A binder for this site on a type II toxin-antitoxin system RelE/ParE family toxin, from the DPANN group, must cover exposed aromatic rings while accommodating the charged side chains and backbone polar groups between them. The structures described here are computed, and every gain or loss in binding is likewise a prediction, not a measurement.

Target sequence: MKKPVAVIYVGEAKEAHLRLQKIAEEEKSKGITNSDNQRILNSLKQKEEILKSDPQYGDHIPRKYLNRKIIKKYGTDSIWRLEITGFWRALYTLTGDVVEIQALILDIMNHDDYSKLFGYRKK

Starting minibinder, 79 residues: MKGGKMNEEFYKFALMTVPGDEGILDEFLNMSDEERKEFLLEEKEAFIEALEYKALSKIKGEIAKEYLEIFLEFVKENQ

Folding the sequences together gives this model.
């Protein structure tokens, strides 16, 4: 029997998610539809549903690519990457106990921020 | 490396688990066969780790298991 999965936005991801929600609400009140912010939020909602049924859907980042700064920033060495629309990415980790899996969304970032965080060019 | 089994689709699937992968994909596709072989063998533990985790997905798992089998055979043949 499959454990339930909760998707929870924490830390920087929680703040980013709240900002996106506020901006999208303001846009909607002004009659703006289908903005980049709204598309990102819709994609996040779709990916949340995917994670609830398939928490290992994302790409698990191999440990060798996680430097000390990344591990310290997120408090874990087990980090998954999830692609969002518009070249945005979310980072998440899986935790939980015998009765529940928690998919903790650690960060939501655009392509430039993601590339800076991982320092690809310094390989 | 086996002929068409490690095609461009395999590289895109496996390589997208490597952070900062957009520049690496272009470099990878432009490598000679010998350069790609050396890169894959140098990074084999990371690729195996990534594919083993991806094999746990309901959606991606069957494809990932197929790619993992192909990659493990490649590693075995080149050790």
């Amino acid at each position: 029997m499959k454990k339930p999965v909760a998707v929870i936005y924490v830390g920087e991801a929680k703040e980013a998610h709240l900002r996106l929600q506020k901006i999208a609400e303001e846009e909607k009140s002004k009659g703006i539809t289908n903005s980049d912010n709204q598309r990102i939020l819709n994609s996040l909602k779709q990916k949340e549903e995917i994670l609830k049924s398939d928490p290992q859907y994302g790409d698990h980042i191999p440990r060798k690519y996680l430097n000390r700064k990344i591990i310290k920033k997120y408090g874990t060495d087990s980090i998954w990457r999830l692609e969002i629309t518009g070249f945005w990415r979310a980072l998440y980790t899986l935790t939980g106990d015998v009765v529940e899996i928690q998919a903790l969304i650690l960060d939501i970032m655009n392509h430039d921020d993601y590339s800076k965080l991982f320092g690809y060019r310094k390989k | 490396m086996k002929g068409g089994k490690m095609n461009e689709e395999f590289y895109k699937f496996a390589l997208m688990t490597v952070p900062g992968d957009e520049g690496i994909l272009d470099e990878f596709l432009n490598m000679s066969d010998e350069e790609r072989k050396e890169f894959l063998l140098e990074e084999k533990e990371a690729f195996i780790e990534a594919l083993e985790y991806k094999a746990l997905s309901k959606i991606k798992g069957e494809i990932a298991k197929e790619y993992l089998e192909i990659f493990l055979e490649f590693v075995k043949e080149n050790q």

Each variant is built on, and compared with, the template: the best design so far, initially the starting minibinder. Substituted residues always belong to the binder.

In p.Val18Asn + p.Ala46Phe, both original residues rest on target Tyr65, and Ala46 also meets target Pro62 and Lys64. Predicted affinity falls sharply. No reliable complex emerges; polarity at position 18 or crowding at 46 could disturb this shared patch.

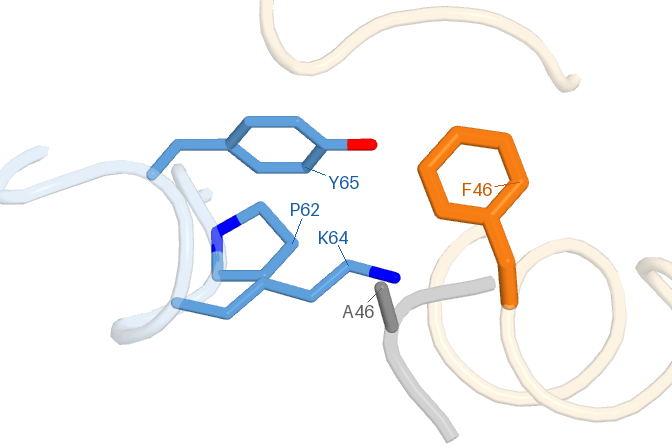
Binder p.Ala46Phe with target Pro62, Lys64 and Tyr65; the old side chain is gray, the new one orange and target residues blue. In every panel, a dashed line is a polar contact in that particular model; the text counts only contacts that most of the models share.

The variant p.Tyr53Leu + p.Lys60Ile replaces a ring lying against target His60 and Trp80 and a lysine lying against target Tyr57. It is a much poorer predicted binder. Its placement is uncertain, though leucine plausibly matches two aromatic partners less well than tyrosine does.

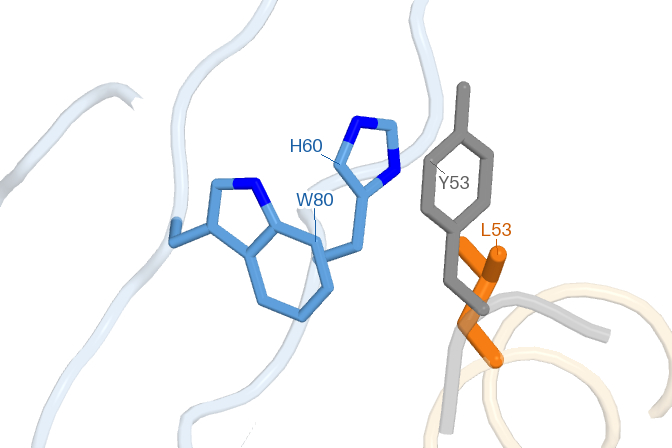
Binder p.Tyr53Leu with target His60 and Trp80.

With p.Val18Glu + p.Glu42Asp + p.Lys60Met, the affected contacts are, respectively, packing with target Tyr65, a marginal touch on Lys64 and packing with Tyr57. The predicted effect is strongly negative. No dependable binding mode remains, perhaps because a carboxylate is costly to bury in valine's place.

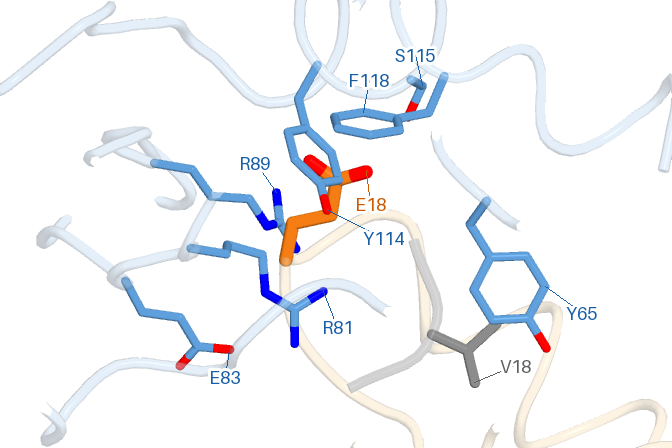
Binder p.Val18Glu, overlaid on the template pose, near target Tyr65, Arg81 and Glu83.

In p.Glu22Asn + p.Glu43Gln + p.Ala46Ser, the outgoing glutamates form salt bridges with target Arg89 and Lys64, respectively. Glu43 also hydrogen-bonds to target Tyr65, beside the Ala46 patch. The combination is expected to reduce affinity greatly. Both bridges disappear, although Gln43 hydrogen-bonds to both former partners. Ser46 retains only target Pro62, and binder Glu49 loses its bond to the target Arg63 backbone, suggesting that helix 3 sits less snugly.

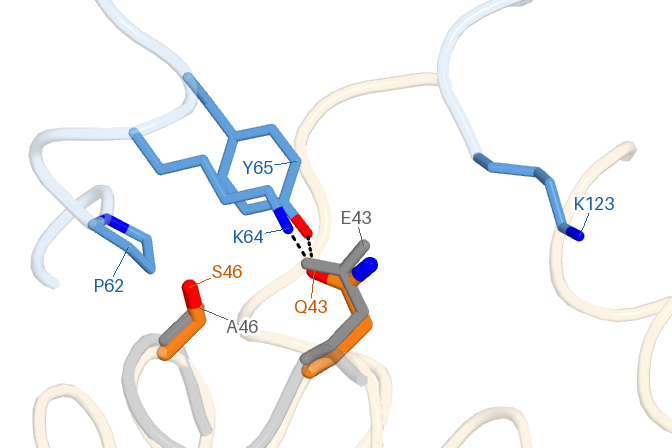
Binder p.Glu43Gln + p.Ala46Ser with target Pro62, Lys64 and Tyr65.

The pair p.Glu22Gly + p.Ile59Tyr alters the partner of target Arg89 and a loop residue seated on target Asp54 and Tyr57. Predicted affinity falls. Gly22 makes only glancing contacts, while Tyr59 additionally reaches target Ile50 and Ser53. Binder Lys58 loses its bond to the target Ser53 backbone, so the larger ring may displace the loop.

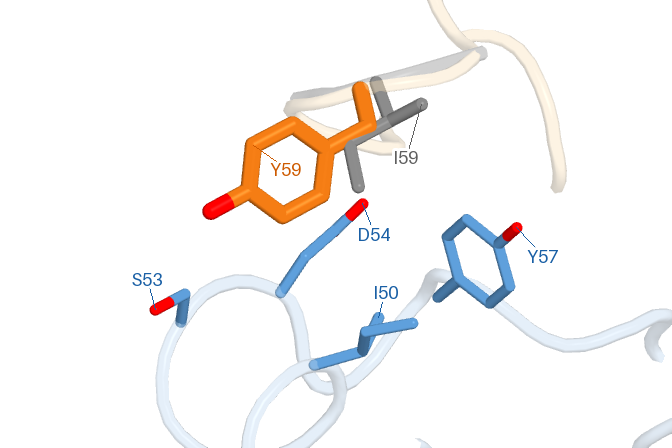
Binder p.Ile59Tyr with target Ile50, Ser53, Asp54 and Tyr57.

In p.Pro19Phe + p.Glu22Gly + p.Lys58Ser, the proline initially contacts target Ile61, Tyr65 and Phe118, the glutamate pairs with target Arg89, and the lysine engages target Ser53 and Asp54 near Lys2. Predicted affinity rises sharply, and this variant becomes the template. Phe19 lies against target Tyr65, and its backbone bonds to target Arg81 and Tyr114. Gly22 has no stable partner, and Ser58 keeps a backbone bond to target Asp54. Binder Thr17, Gly20 and Lys54 gain hydrogen bonds to target Arg81, Arg89 and Tyr57, respectively. A better backbone fit may explain the gain, but no single substitution can be credited.

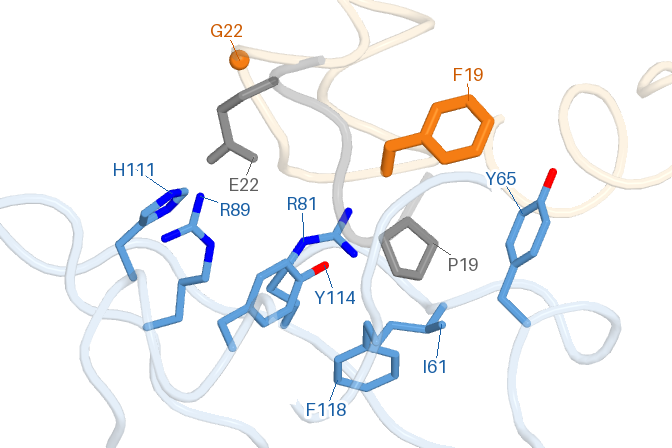
Binder p.Pro19Phe + p.Glu22Gly with target Tyr65, Arg81, Arg89 and Tyr114.

For p.Glu27Arg + p.Glu49Met, Glu27 has no persistent contact, whereas Glu49 leans on target Pro62 and bonds to the Arg63 backbone. The result is a far poorer predicted binder. Arg27 reaches the target Lys123 backbone, but Met49 disengages, probably because it cannot reproduce the carboxylate's hydrogen bond.

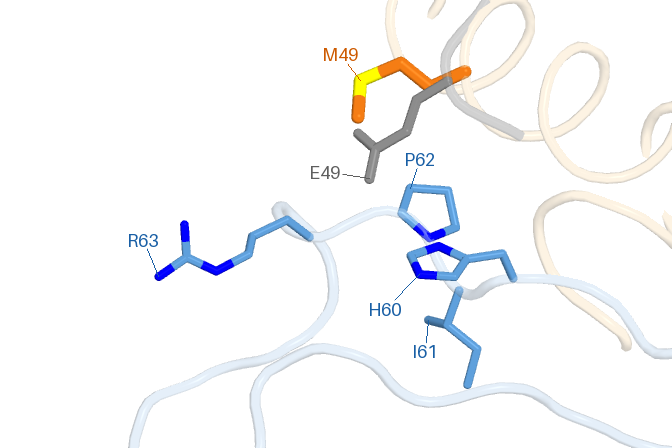
Binder p.Glu49Met with target Pro62 and Arg63.

The variant p.Phe39Asp + p.Ser57Leu changes a ring resting on target Arg121 and a serine that bonds to target Asp54 and touches Gln56. It is expected to reduce affinity substantially. The complex cannot be modelled reliably; losing either the ring or the hydroxyl could be responsible.

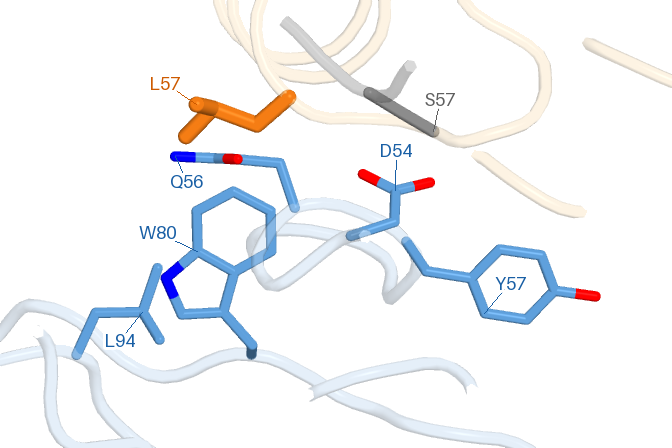
Binder p.Ser57Leu, overlaid on the template pose, near target Asp54 and Gln56.

In p.Glu49Pro + p.Tyr53Glu, the original residues contact target Pro62 and Arg63, and target His60 and Trp80, respectively. Predicted affinity falls steeply. Pro49 loses contact, while Glu53 retains both neighbours and hydrogen-bonds to target His60. Proline probably strains helix 3, and glutamate offers less packing surface than a ring.

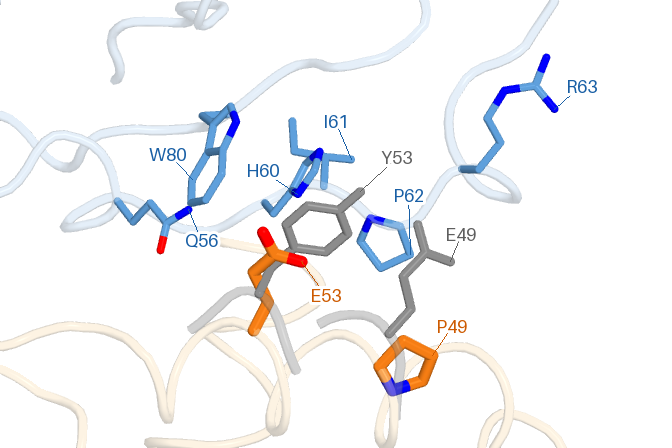
Binder p.Glu49Pro + p.Tyr53Glu with target His60, Pro62, Arg63 and Trp80.

With p.Gly23Glu + p.Ser58Lys, a glycine lacking stable contacts changes alongside a serine whose backbone bonds to target Asp54. The predicted effect is positive, and both substitutions enter the template. Glu23 brushes target His111 and Arg121. The restored Lys58 again lies against target Asp54 and bonds to the Ser53 backbone, despite the like charge of target Lys2. Either these contacts or the added negative charge near target Arg121 could help.

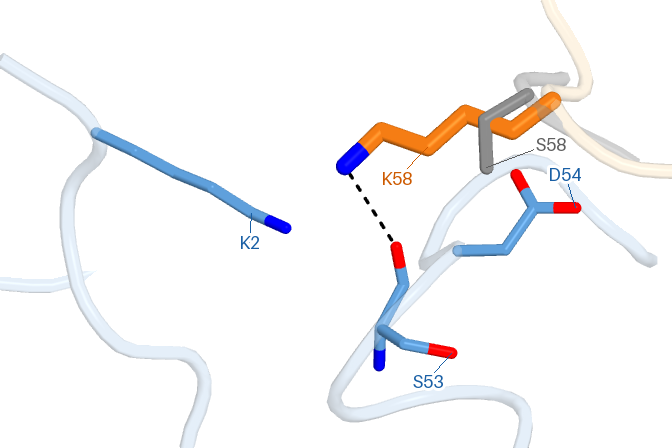
Binder p.Ser58Lys with target Lys2, Ser53 and Asp54.

The pair p.Val18Asp + p.Ile24Trp replaces aliphatic contacts with target Tyr65 and Tyr120, respectively. This is a much poorer predicted binder. Trp24 keeps its partner, but Asp18 moves to target Arg81, and binder Thr17, Gly20 and Lys54 lose hydrogen bonds. The new charge may pull the neighbouring backbone out of register.

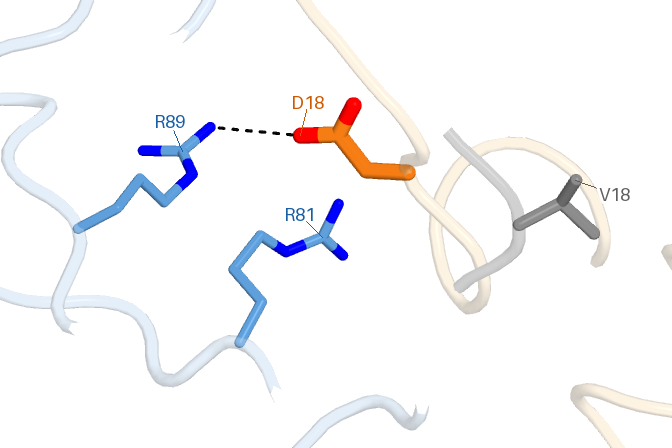
Binder p.Val18Asp with target Arg81 and Arg89, the template overlaid on the new pose.

In p.Asp21Ala + p.Glu43Lys + p.Ala50Met, Asp21 and Ala50 only skim the target, while Glu43 engages target Lys64 and Tyr65. The predicted effect is strongly negative. No convincing complex forms in the model; repulsion from target Lys64 and crowding at position 50 are both plausible causes.

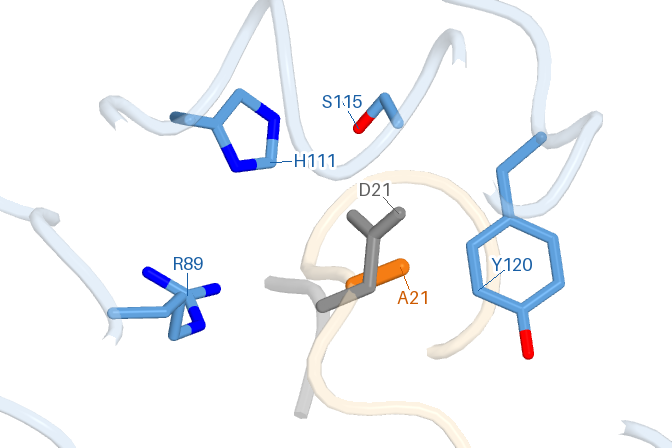
Binder p.Asp21Ala with target Arg89, His111, Ser115 and Tyr120.

The variant p.Phe19Asn + p.Glu49Arg exchanges a ring now touching target Tyr65 and Tyr120 and the glutamate bonded to the target Arg63 backbone. Predicted affinity falls greatly. The binding geometry is unresolved, but asparagine lacks the ring's nonpolar surface, and arginine is unlikely to replace a hydrogen-bond acceptor.

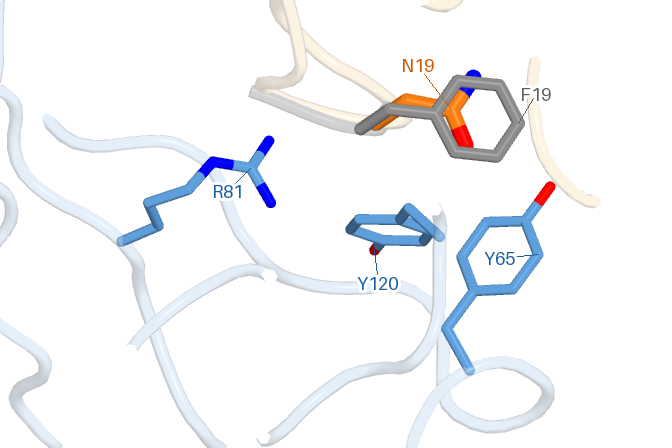
Binder p.Phe19Asn with target Tyr65, Arg81 and Tyr120.

In p.Lys54Thr + p.Lys58Leu + p.Lys60Tyr, Lys54 initially pairs with target Asp59 and bonds to the target backbone at Tyr57 and Gly58; the other lysines rest on target Asp54 and Tyr57. The set is expected to reduce affinity markedly. Leu58 and Tyr60 preserve that packing, but Thr54 disengages and the bond to target Ser53 disappears, implicating the lost polar contacts.

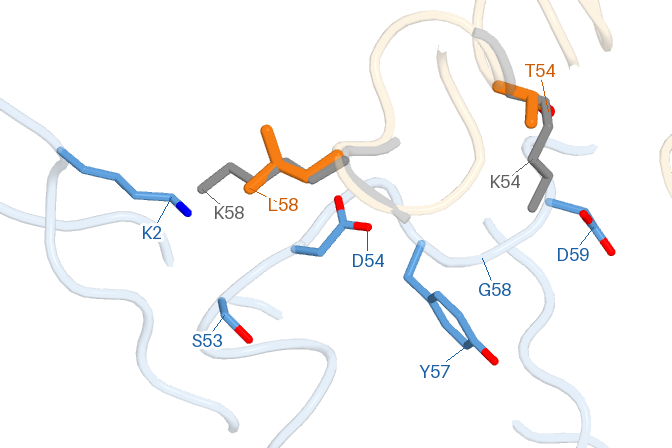
Binder p.Lys54Thr + p.Lys58Leu with target Ser53, Asp54, Tyr57, Gly58 and Asp59.

With p.Glu49Asp + p.Tyr53Lys + p.Ser57Leu, the target partners concerned are Pro62 and Arg63, His60 and Trp80, and Asp54, respectively. The variant is a far poorer predicted binder. It has no well-defined placement, possibly reflecting the shorter acid, the missing ring or the missing hydroxyl.

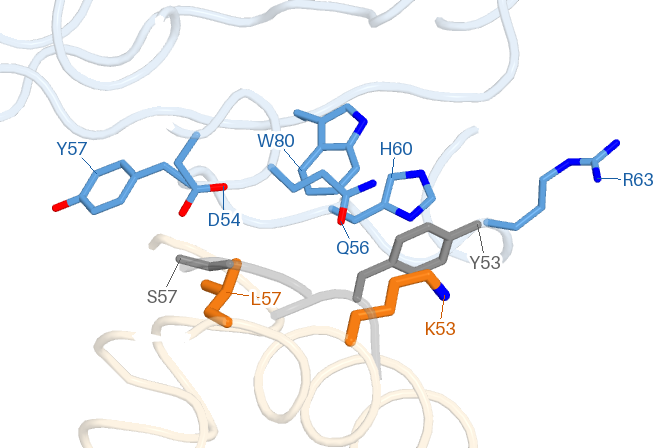
Binder p.Tyr53Lys + p.Ser57Leu with target Asp54, His60 and Trp80.

In p.Asp21Ser + p.Asn30Lys, the aspartate grazes target Arg89, His111, Ser115 and Tyr120, and the asparagine has no lasting contact. Predicted affinity is essentially unchanged, and the template is retained. Ser21 grazes only target Arg89 and Lys30 remains unengaged, suggesting that both positions are peripheral.

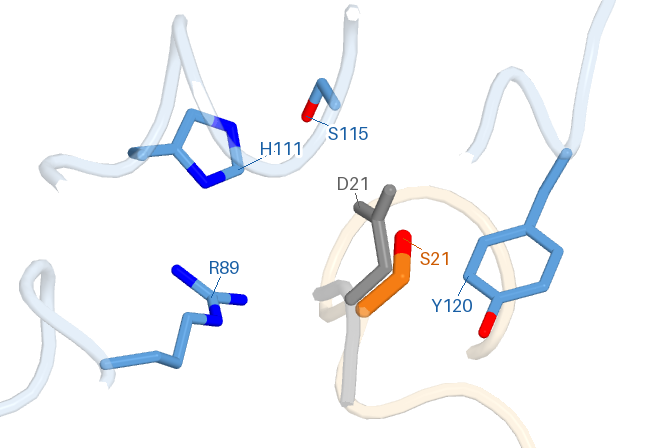
Binder p.Asp21Ser with target Arg89, His111, Ser115 and Tyr120.

For p.Ile24Lys + p.Glu27Asp + p.Glu43Asn, Ile24 starts against target Tyr120, Glu27 is unengaged, and Glu43 holds target Lys64 and Tyr65. The predicted effect is about neutral, leaving the template in place. Lys24 keeps the packing, presumably through its methylene groups, and Asn43 hydrogen-bonds to both partners, so this salt bridge appears dispensable.

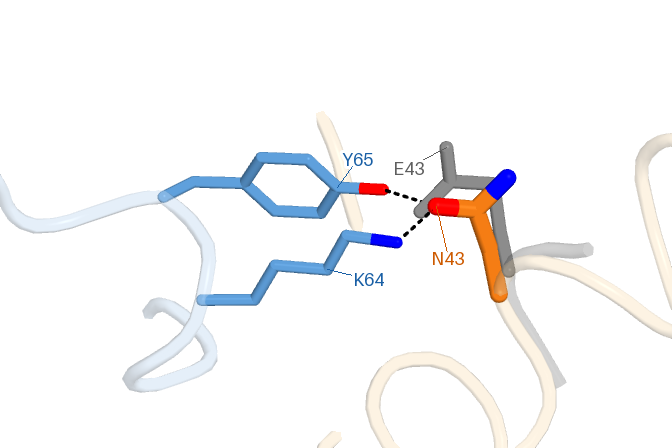
Binder p.Glu43Asn with target Lys64 and Tyr65.

The variant p.Thr17Lys + p.Glu23Leu + p.Ile59Arg alters a backbone partner of target Arg81, a light contact with target His111 and Arg121, and packing against target Asp54 and Tyr57. Predicted affinity falls sharply. Yet Lys17 gains a salt bridge to target Asp59, Leu23 packs more fully, and Arg59 trades packing against target Asp54 for contacts with Ile50 and Ser53. These contacts do not readily explain the loss.

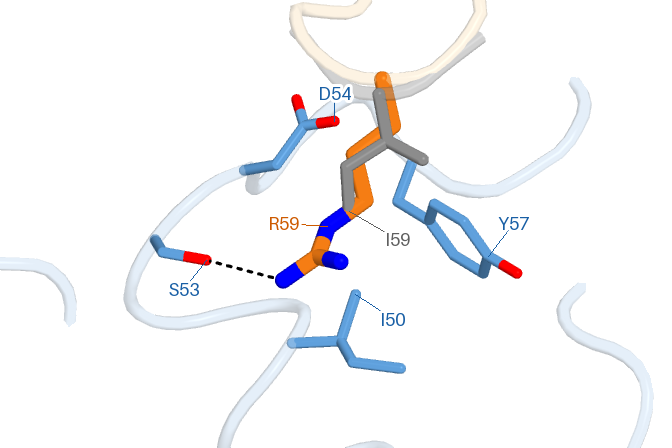
Binder p.Ile59Arg with target Ile50, Ser53, Asp54 and Tyr57.

In p.Phe19Tyr + p.Tyr53Trp + p.Lys60Glu, each original residue meets target rings: Tyr65 and Tyr120, His60 and Trp80, and Tyr57, respectively. The predicted effect is strongly negative. The binder shifts, and none of the new residues holds a stable contact. Larger rings or the charge reversal may be incompatible with the earlier fit.

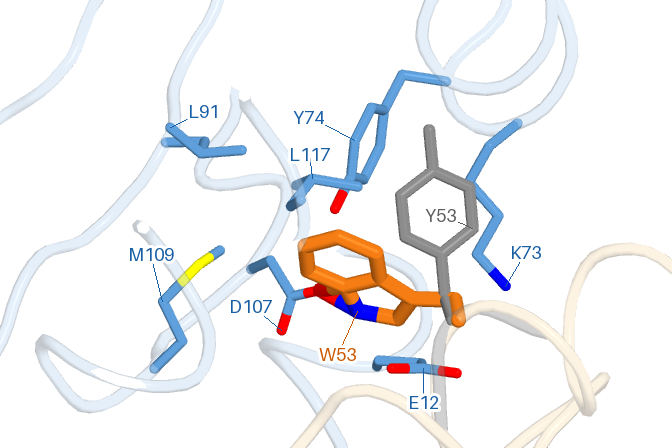
Binder p.Tyr53Trp with target Lys73, Tyr74 and Met109, the template overlaid on the new pose.

The best design overall is p.Pro19Phe + p.Glu22Gly + p.Gly23Glu, with Lys58 restored. It is a far better predicted binder than the starting design, and its interface is modelled with confidence.

Final sequence: MKGGKMNEEFYKFALMTVFGDGEILDEFLNMSDEERKEFLLEEKEAFIEALEYKALSKIKGEIAKEYLEIFLEFVKENQ

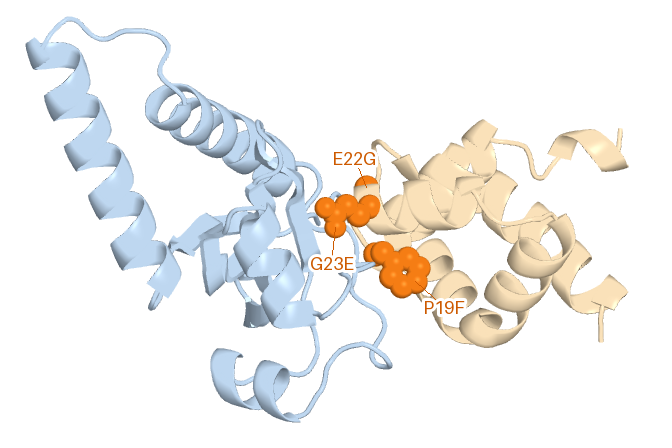
The final complex, with the target pale blue, the binder pale orange and side chains differing from the start as orange spheres.

The predictions favor a binder that covers target Tyr65 and Tyr120 with nonpolar surface, supplied by Val18, Phe19 and the aliphatic portion of residue 24, while the backbone of residues 16 to 20 bonds to target Arg81, Arg89 and Tyr114. Along binder helix 3, they favor a hydrogen-bonding residue at 43, a small Ala46, Glu49 reaching the target Arg63 backbone, Tyr53 against target His60 and Trp80, and Lys54 paired with target Asp59. Beyond it, binder Ser57, Lys58, Ile59 and Lys60 supply a hydroxyl, backbone bonds and packing around target Asp54 and Tyr57.

Because substitutions come in groups, individual preferences remain inferences. With that caveat, the predictions disfavor polar residues at binder position 18, lysine at 43, larger side chains at 46 or 59, and replacement of Glu49, Tyr53, Lys54 or Ser57, whereas positions 21 and 30 appear to leave room for change.